Our starting design is an antibody Fv with no settled position on its target, a CSD domain-containing protein from Hyphomicrobiaceae. Every structure and effect described here comes from a computed prediction of the interface, not from measurement.

The target sequence: MYGEIKKFRSDLGVGIIAAEDGRAYRFKRTEILNRRDDLEGQEVHFELGDLKVREIIVLAGSPWMAFGGVAL

The starting design: VH: QVQLQQSGPRLVRPSQTLSLTCAISGDSISSRLSVSSWIRQSPSRGLEWLGRTPYLSRWHNKYAVSVESRITVNPDTSRNQFTLQLNSVTPEDTALYYCARYIEQPYGGPIRMYWGQGTLVTVSS VL: QSALTQPASVSGSPGQSITISCTGTSSDVGKYKYVHWYQQHPDKAPKVLLYEVSKRASGVSSRFSGSKSGNTASLTISGLQAEDQADYHCQSTDSNYQVVFGGGTKLTVL

Here is the predicted structure of the unmutated complex.
Amino acid sequence: MYGEIKKFRSDLGVGIIAAEDGRAYRFKRTEILNRRDDLEGQEVHFELGDLKVREIIVLAGSPWMAFGGVAL
Amino acid sequence: QVQLQQSGPRLVRPSQTLSLTCAISGDSISSRLSVSSWIRQSPSRGLEWLGRTPYLSRWHNKYAVSVESRITVNPDTSRNQFTLQLNSVTPEDTALYYCARYIEQPYGGPIRMYWGQGTLVTVSS
Amino acid sequence: QSALTQPASVSGSPGQSITISCTGTSSDVGKYKYVHWYQQHPDKAPKVLLYEVSKRASGVSSRFSGSKSGNTASLTISGLQAEDQADYHCQSTDSNYQVVFGGGTKLTVL
């Protein structure tokens, strides 16, 4: 599922994803598989199980920009 | 342990379609932290990225602007391979073609990159 | 105008240090940390040396180091050895998610 990080509290390590299904999901920084700075405004792909966000991939930057990724 | 084995013709006529295959062993083509790519090399242009096909719920292909109208990269999960199709070739498409995979390790491990053996394709009448 | 600029050749003696430059624009090298360096020996595929400007790939000697300032990235090889004689390529990503390579640099070890 795709979404955008709308809010991220770096002091608390938590944030909000506005997802393509029209819902907002809370997430923890520890669920992000590929480490990134400046999370707010970033497009993500994530897995959703029992309304719990996990396995978040930040799409911009990293190998995804070099050899892979999706259009921003 | 990951290996990429290339196959395909070495001579193609102008205006025909160039087709190459890259078979993957030791890793899944649909791994979420991996990307499969095609890159070519010639004396006149050096290294030139052609395109990639990552999987995130679906395949998200991206192509170099220079070949975008002529190229398709096709993943095949059942054979664990991916193909390059370049239409309407000219002698300027003569190059050494490589497939490559870029693999990011979860939670900040070092990246790994694997290359096929290379296929020299000549476009000539 | 998508190619990154590298010197065509550089040379050095065993034990010396050399630096290879890679100049792009504010839309690629100057914008993103995703600058990579590759070593290529004759008749072999390229091998990644550095990724994200300065991070060494697995098994790469600490003699290889990287940095970036403005629109220019640099690969430095210290303690030159005969096996370092090869072609070196830089790579970046532009703001349109295109992968861009430099023209390559031939290193000769004298």
């Amino acid at each position: 599922m795709y979404g955008e990080i709308k809010k991220f509290r770096s002091d608390l390590g938590v944030g909000i994803i506005a997802a393509e299904d029209g819902r907002a999901y809370r997430f923890k920084r520890t669920e992000i598989l590929n480490r990134r700075d400046d999370l707010e405004g970033q497009e993500v792909h994530f897995e959703l199980g029992d309304l719990k966000v996990r396995e978040i991939i930040v799409l911009a930057g990293s190998p995804w920009m070099a050899f892979g990724g999706v259009a921003l | 342990q990951v290996q990429l084995q290339q196959s395909g013709p070495r001579l193609v006529r102008p205006s025909q379609t160039l087709s190459l295959t890259c078979a993957i062993s030791g890793d899944s083509i649909s791994s979420r932290l991996s990307v499969s790519s095609w890159i070519r090399q010639s004396p006149s242009r050096g290294l030139e990225w052609l395109g990639r096909t990552p999987y995130l719920s679906r395949w998200h292909n991206k192509y170099a602007v220079s070949v975008e109208s002529r190229i398709t990269v096709n993943p095949d999960t059942s054979r664990n391979q991916f193909t390059l199709q370049l239409n309407s070739v000219t002698p300027e498409d003569t190059a050494l073609y490589y497939c490559a995979r870029y693999i990011e390790q979860p939670y900040g491990g070092p990246i790994r990159m694997y290359w096929g053996q290379g296929t020299l394709v000549t476009v000539s009448s | 105008q998508s190619a990154l600029t590298q010197p065509a050749s550089v040379s050095g003696s065993p034990g010396q240090s050399i630096t290879i430059s890679c100049t792009g624009t504010s839309s690629d090298v100057g914008k993103y940390k995703y600058v990579h360096w590759y070593q290529q020996h004759p008749d072999k595929a390229p091998k990644v040396l550095l990724y994200e400007v300065s991070k060494r790939a697995s098994g790469v000697s600490s003699r290889f180091s990287g940095s970036k300032s403005g629109n220019t990235a640099s690969l430095t090889i210290s303690g030159l050895q005969a096996e370092d004689q090869a072609d070196y390529h830089c790579q970046s990503t532009d703001s349109n998610y295109q992968v861009v390579f430099g023209g390559g640099t031939k290193l000769t070890v004298l």

Residues are numbered sequentially along each chain, not by an antibody scheme. Each mutant is compared with the working design, meaning the best one so far.

## Heavy-chain R58L

If we swap in heavy-chain R58L, does the binder hold onto the target any differently? Not really; predicted binding is about the same. This CDR-H2 position trades a positive charge for a hydrophobic side chain, but neither version docks reliably enough to show contacts. The arginine stays.

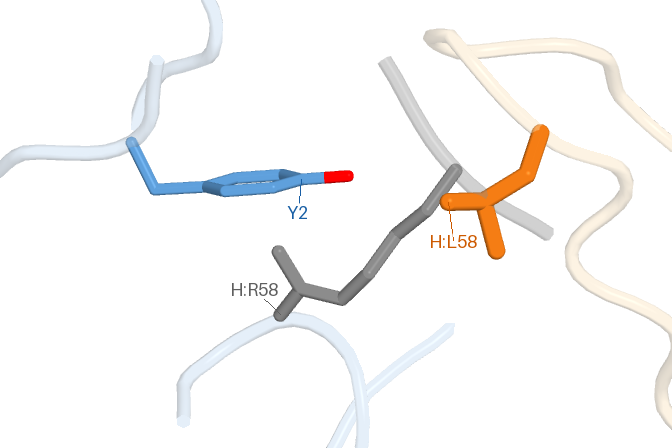
Heavy-chain R58L with target Y2, showing the old side chain in gray, the new one in orange and the target in blue. In every panel, a dashed line is a polar contact in that particular model; the text counts only contacts that most of the models share.

## Heavy-chain R32D

Does heavy-chain R32D hurt binding? Yes, it is predicted to. Reversing the charge in CDR-H1 may be the problem, though without a dependable pose there are no contacts to confirm it. We keep the starting design.

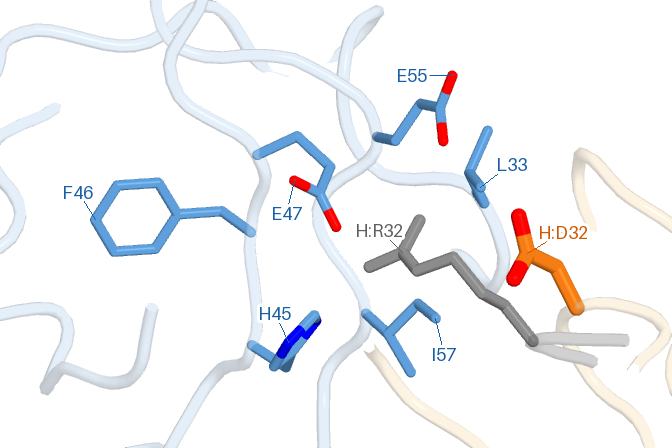
Heavy-chain R32D with target L33, H45, F46, E47, E55 and I57.

## Heavy-chain P54G

Is heavy-chain P54G a better binder, a worse one, or equivalent? Better, by prediction. The antibody now takes a defined pose, although the new CDR-H2 glycine only grazes target W64. Proline restricts the backbone while glycine frees it, so the gain plausibly comes from letting the loop settle against the target. This mutant becomes the working design.

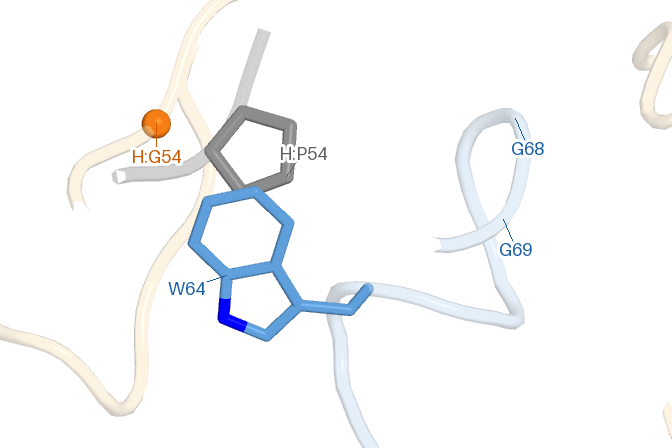
Heavy-chain P54G with target W64, G68 and G69.

## Heavy-chain E104N

Does heavy-chain E104N raise binding? It doesn't; it lowers the predicted binding. The CDR-H3 glutamate forms a salt bridge with target R36, hydrogen-bonds to target N34, and rests against target N34 and P63. Asparagine keeps only the P63 contact, and some packing shifts elsewhere. Being shorter and neutral, it probably cannot replace an acid facing an arginine. The glutamate stays.

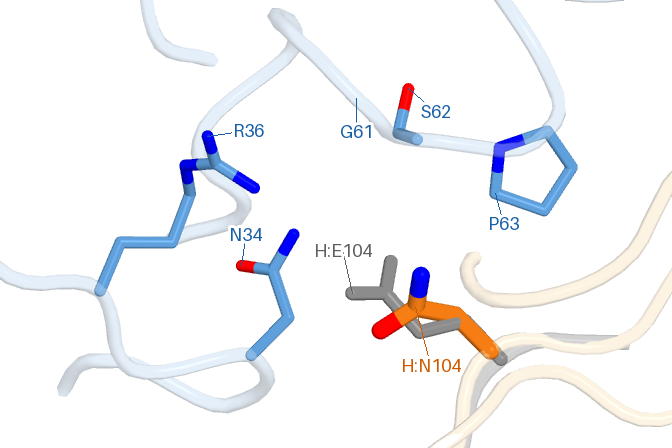
Heavy-chain E104N with target N34, R36 and P63.

## Heavy-chain Y102F

What does heavy-chain Y102F do to binding? Essentially nothing, in the prediction. Without its hydroxyl, this CDR-H3 ring still lies against target P63 and F67, though it no longer meets A66. The hydroxyl seems dispensable, but removing it brings no gain, so the working design is unchanged.

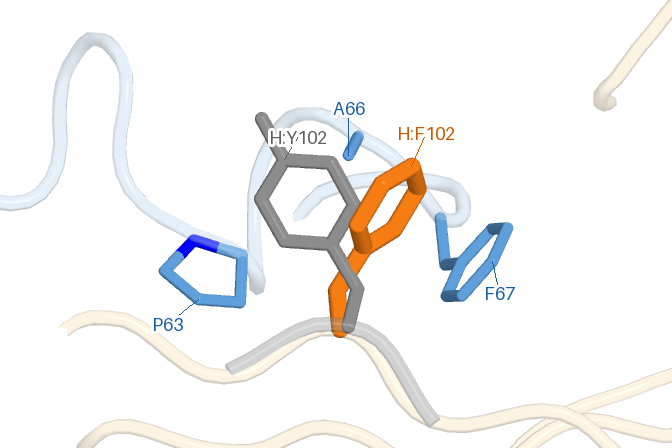
Heavy-chain Y102F with target P63, A66 and F67.

## Heavy-chain V35K

With heavy-chain V35K, does the binder hold on any differently? Yes, its predicted hold is far weaker. The CDR-H1 valine nestles against P63, W64 and F67, a hydrophobic face of the target's short helix. With lysine, the defined pose disappears altogether. Burying a long, charged side chain among those rings is likely too costly, and we keep the valine.

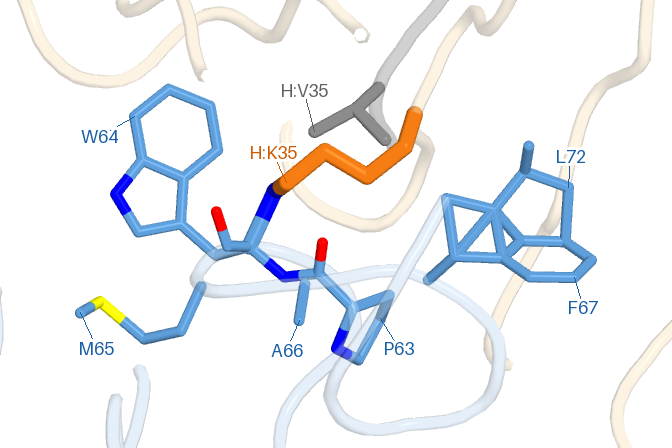
Heavy-chain V35K with target P63 through F67 and L72.

## Heavy-chain R32K

Does heavy-chain R32K hurt binding? No, it is predicted to help. Like arginine, lysine forms salt bridges with target E47 and E55, leans on target I57, and hydrogen-bonds through its backbone to target W64. It gives up hydrogen bonds to target H45 and the E55 backbone, so the contacts alone don't explain the gain. Together with the aspartate result, though, they suggest that this acidic patch suits a positive charge. The lysine joins the working design.

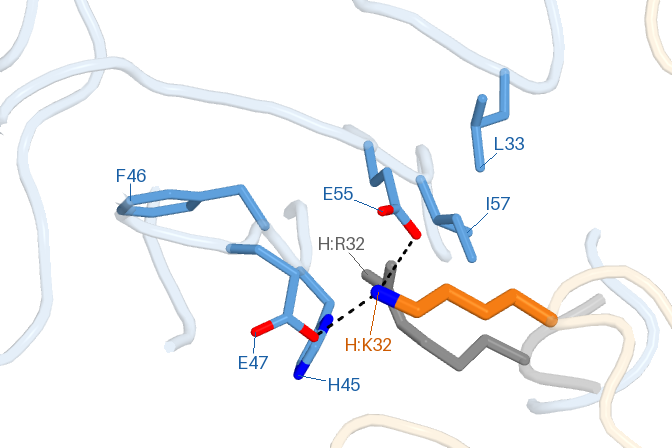
Heavy-chain R32K with target H45, E47, E55 and I57.

## Heavy-chain S57H

Does heavy-chain S57H make a better, worse or equivalent binder? A worse one, as modelled. The CDR-H2 serine hydrogen-bonds to target H45 and E47. Histidine keeps the E47 bond and presses against that residue, but loses H45. Elsewhere, heavy-chain R52 loses its bond to the target G68 backbone, while heavy-chain H60 picks up target L72. The bulkier ring may disturb a polar spot that serine fits neatly, and it is not kept.

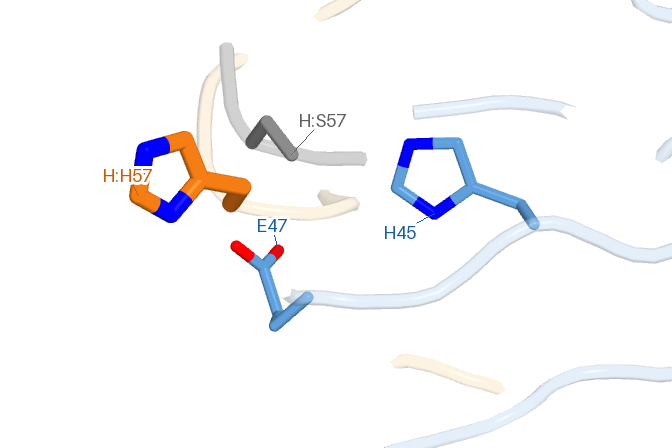
Heavy-chain S57H with target H45 and E47.

## Heavy-chain Y102F/M113A, light-chain T93V/Y97D

Does heavy-chain Y102F/M113A with light-chain T93V/Y97D raise binding? It does, according to the prediction. In CDR-L3, light-chain V93 sits against target V70, a natural hydrophobic pairing, whereas threonine only brushed target M65 and A66. Light-chain D97 meets target A71, where tyrosine lay on target G68 and G69. Heavy-chain R52 adds packing with target G68 and a bond to the A71 backbone, and heavy-chain L56 reaches target L72.

The target helix, meanwhile, loses some cover. Heavy-chain F102 retains only target F67, while heavy-chain positions 113 and 35 and light-chain V99 stop packing against that residue. A closer grip on the target's tail may outweigh those losses, but no single swap can take the credit. All four are carried forward.

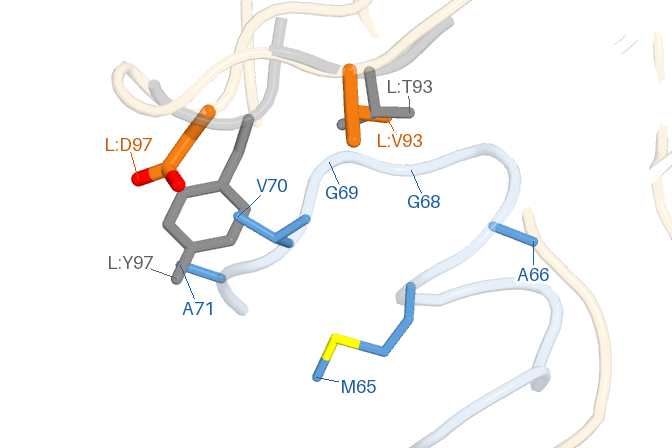
Light-chain T93V/Y97D with target M65, A66 and G68 through A71.

## Heavy-chain P106D

What consequence does heavy-chain P106D have? None to speak of; predicted binding holds level. The CDR-H3 proline shares a backbone-to-backbone hydrogen bond with target R35, while aspartate makes no lasting contact. That bond appears to matter little, and the working design keeps its proline.

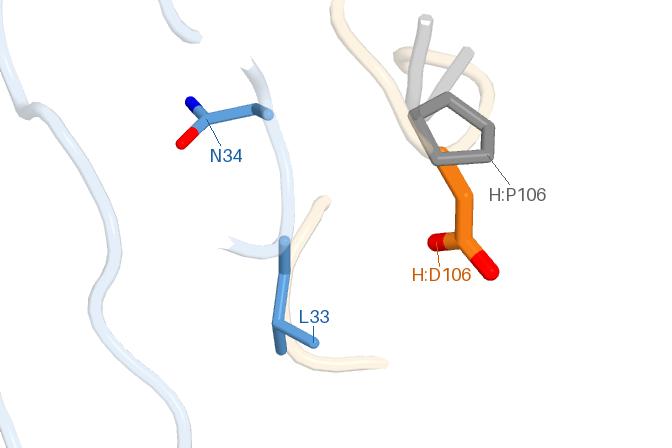
Heavy-chain P106D with target L33 and N34.

## Heavy-chain Y55W

If we swap in heavy-chain Y55W, does the hold change? Not really; it is computed to be much as before. Both rings only skim target W64, so the larger one apparently finds no extra surface to use. The tyrosine stays.

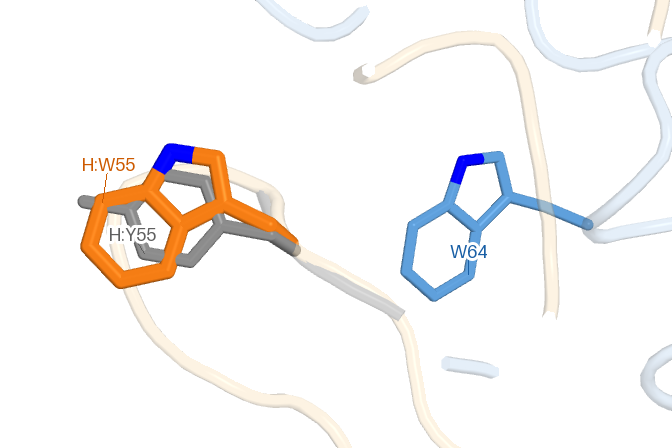
Heavy-chain Y55W with target W64.

## Heavy-chain V35W/Y107Q, light-chain Y34N/V99H

Does heavy-chain V35W/Y107Q with light-chain Y34N/V99H hurt binding? Yes, the predicted loss is large. Heavy-chain W35 contacts target W64, F67 and G68 but gives up P63, and heavy-chain R52 loses its packing with target W64 and G68 and its bond to A71. Light-chain Y34 bonds to the target G61 backbone and covers target M65, A66 and V70, none of which asparagine maintains. The other two positions remain marginal.

Crowding by tryptophan and loss of the light-chain tyrosine are both plausible causes, but this mutant cannot separate them. None of its swaps is kept.

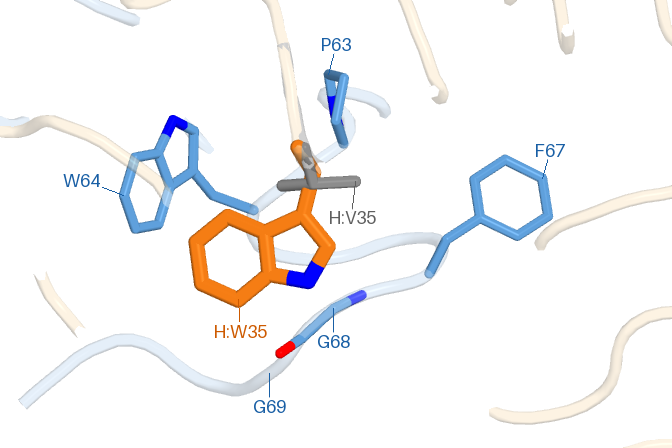
Heavy-chain V35W with target P63, W64, F67, G68 and G69.

## Light-chain Y32T

Is light-chain Y32T better, worse or equivalent? Equivalent, in the prediction. Threonine loses this CDR-L1 tyrosine's contact with target V70, and light-chain Y34 lets go of V70 too. Heavy-chain R52 and L56 also lose their links to target A71 and L72. The contacts don't explain why this costs so little, though it suggests that some tail contacts are expendable. The working design is unchanged.

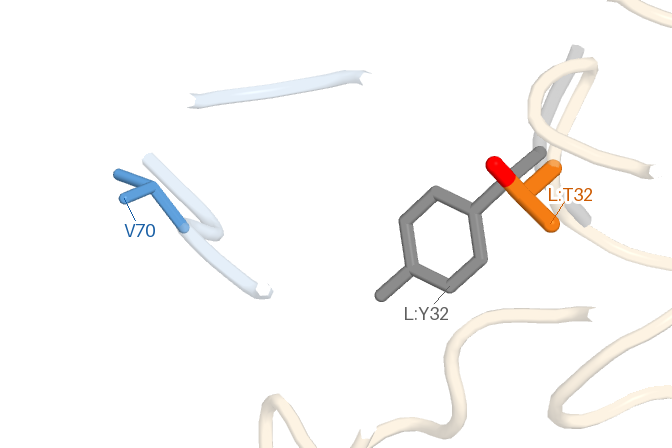
Light-chain Y32T with target V70.

## Heavy-chain K32N/Y55V, light-chain D97Y/V99D

Does heavy-chain K32N/Y55V with light-chain D97Y/V99D raise binding? It doesn't; predicted binding falls sharply. Heavy-chain N32 loses the salt bridges to target E47 and E55, along with the I57 and W64 contacts. Heavy-chain V55 stays peripheral, light-chain Y97 still meets target A71, and light-chain D99 puts a charge near uncharged target A66 and G68.

The whole pose shifts, bringing heavy-chain Y107 onto target R35 and D37 while heavy-chain L33 and L56 leave target I57 and H45. Losing the positive charge is a likely contributor, though the swaps are not tested separately. All are dropped.

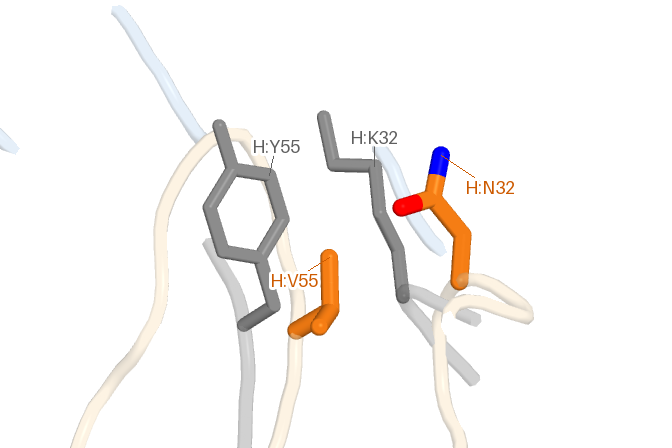
Heavy-chain K32N/Y55V, with the old binder laid onto the new pose and no target residue close enough to draw.

## Heavy-chain F102V, light-chain Y34Q/Q91F/V93F

What happens with heavy-chain F102V and light-chain Y34Q/Q91F/V93F? Binding is predicted to weaken. Light-chain Q34 replaces the tyrosine's broad packing and its target G61 bond with a bond to the target M65 backbone. Light-chain F91 finds no steady partner, and light-chain D97 loses target A71. Heavy-chain V102 adds target P63 and light-chain F93 adds target G69, apparently without compensating. The missing tyrosine is again a suspect, though an unproven one, and these swaps are set aside.

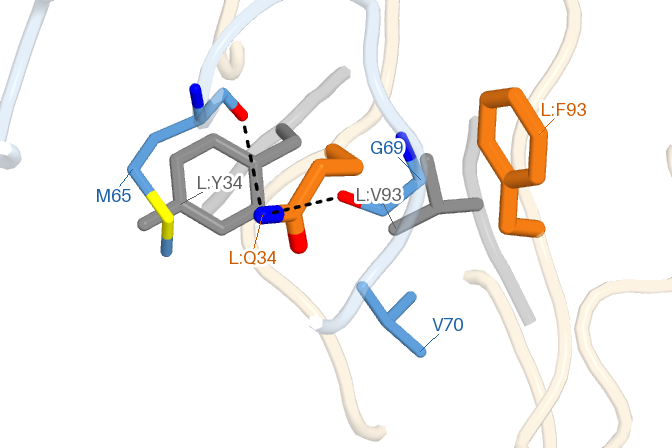
Light-chain Y34Q/V93F with target M65, G69 and V70, the old binder laid onto the new pose.

## What this target wants

The best design overall carries heavy-chain R32K/P54G/Y102F/M113A and light-chain T93V/Y97D. It is predicted to bind far better than the start, with a confidently modelled interface.

Its sequence: VH: QVQLQQSGPRLVRPSQTLSLTCAISGDSISSKLSVSSWIRQSPSRGLEWLGRTGYLSRWHNKYAVSVESRITVNPDTSRNQFTLQLNSVTPEDTALYYCARFIEQPYGGPIRAYWGQGTLVTVSS VL: QSALTQPASVSGSPGQSITISCTGTSSDVGKYKYVHWYQQHPDKAPKVLLYEVSKRASGVSSRFSGSKSGNTASLTISGLQAEDQADYHCQSVDSNDQVVFGGGTKLTVL

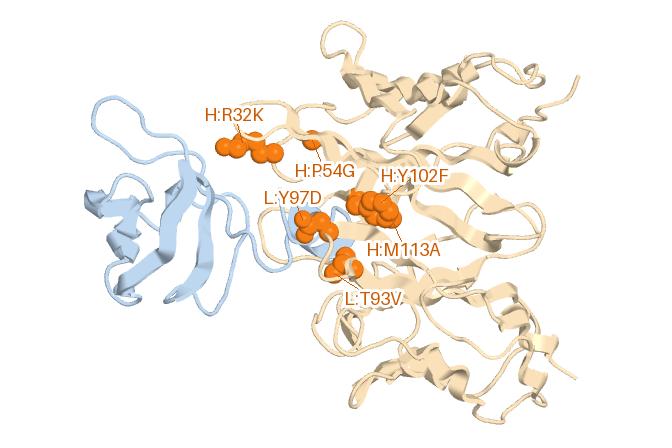
The final complex, with the target in pale blue, the binder in pale orange and side chains that differ from the start as orange spheres.

The predictions favor a hydrophobic cradle around the target helix from P63 to F67. Heavy-chain V35, F102 and I111 line it alongside light-chain Y34, H36 and V48. A compact nonpolar residue appears to suit heavy-chain 35, and a tyrosine that can both pack and hydrogen-bond appears to suit light-chain 34. Heavy-chain R52 and L56 and light-chain V93 and D97 extend the interface along the target's tail, where individual contacts seem more negotiable.

Around that core, the predictions favor matched charges: lysine at heavy-chain 32 for target E47 and E55, and glutamate at heavy-chain 104 for target R36. In CDR-H2 they prefer a flexible glycine at heavy-chain 54 and a small, hydrogen-bonding serine at heavy-chain 57. They argue against removing or reversing those charges, burying a charge at heavy-chain 35 and adding bulk at heavy-chain 57. More tentatively, since the evidence comes from combined swaps, they also disfavor enlarging heavy-chain 35 or giving up light-chain Y34.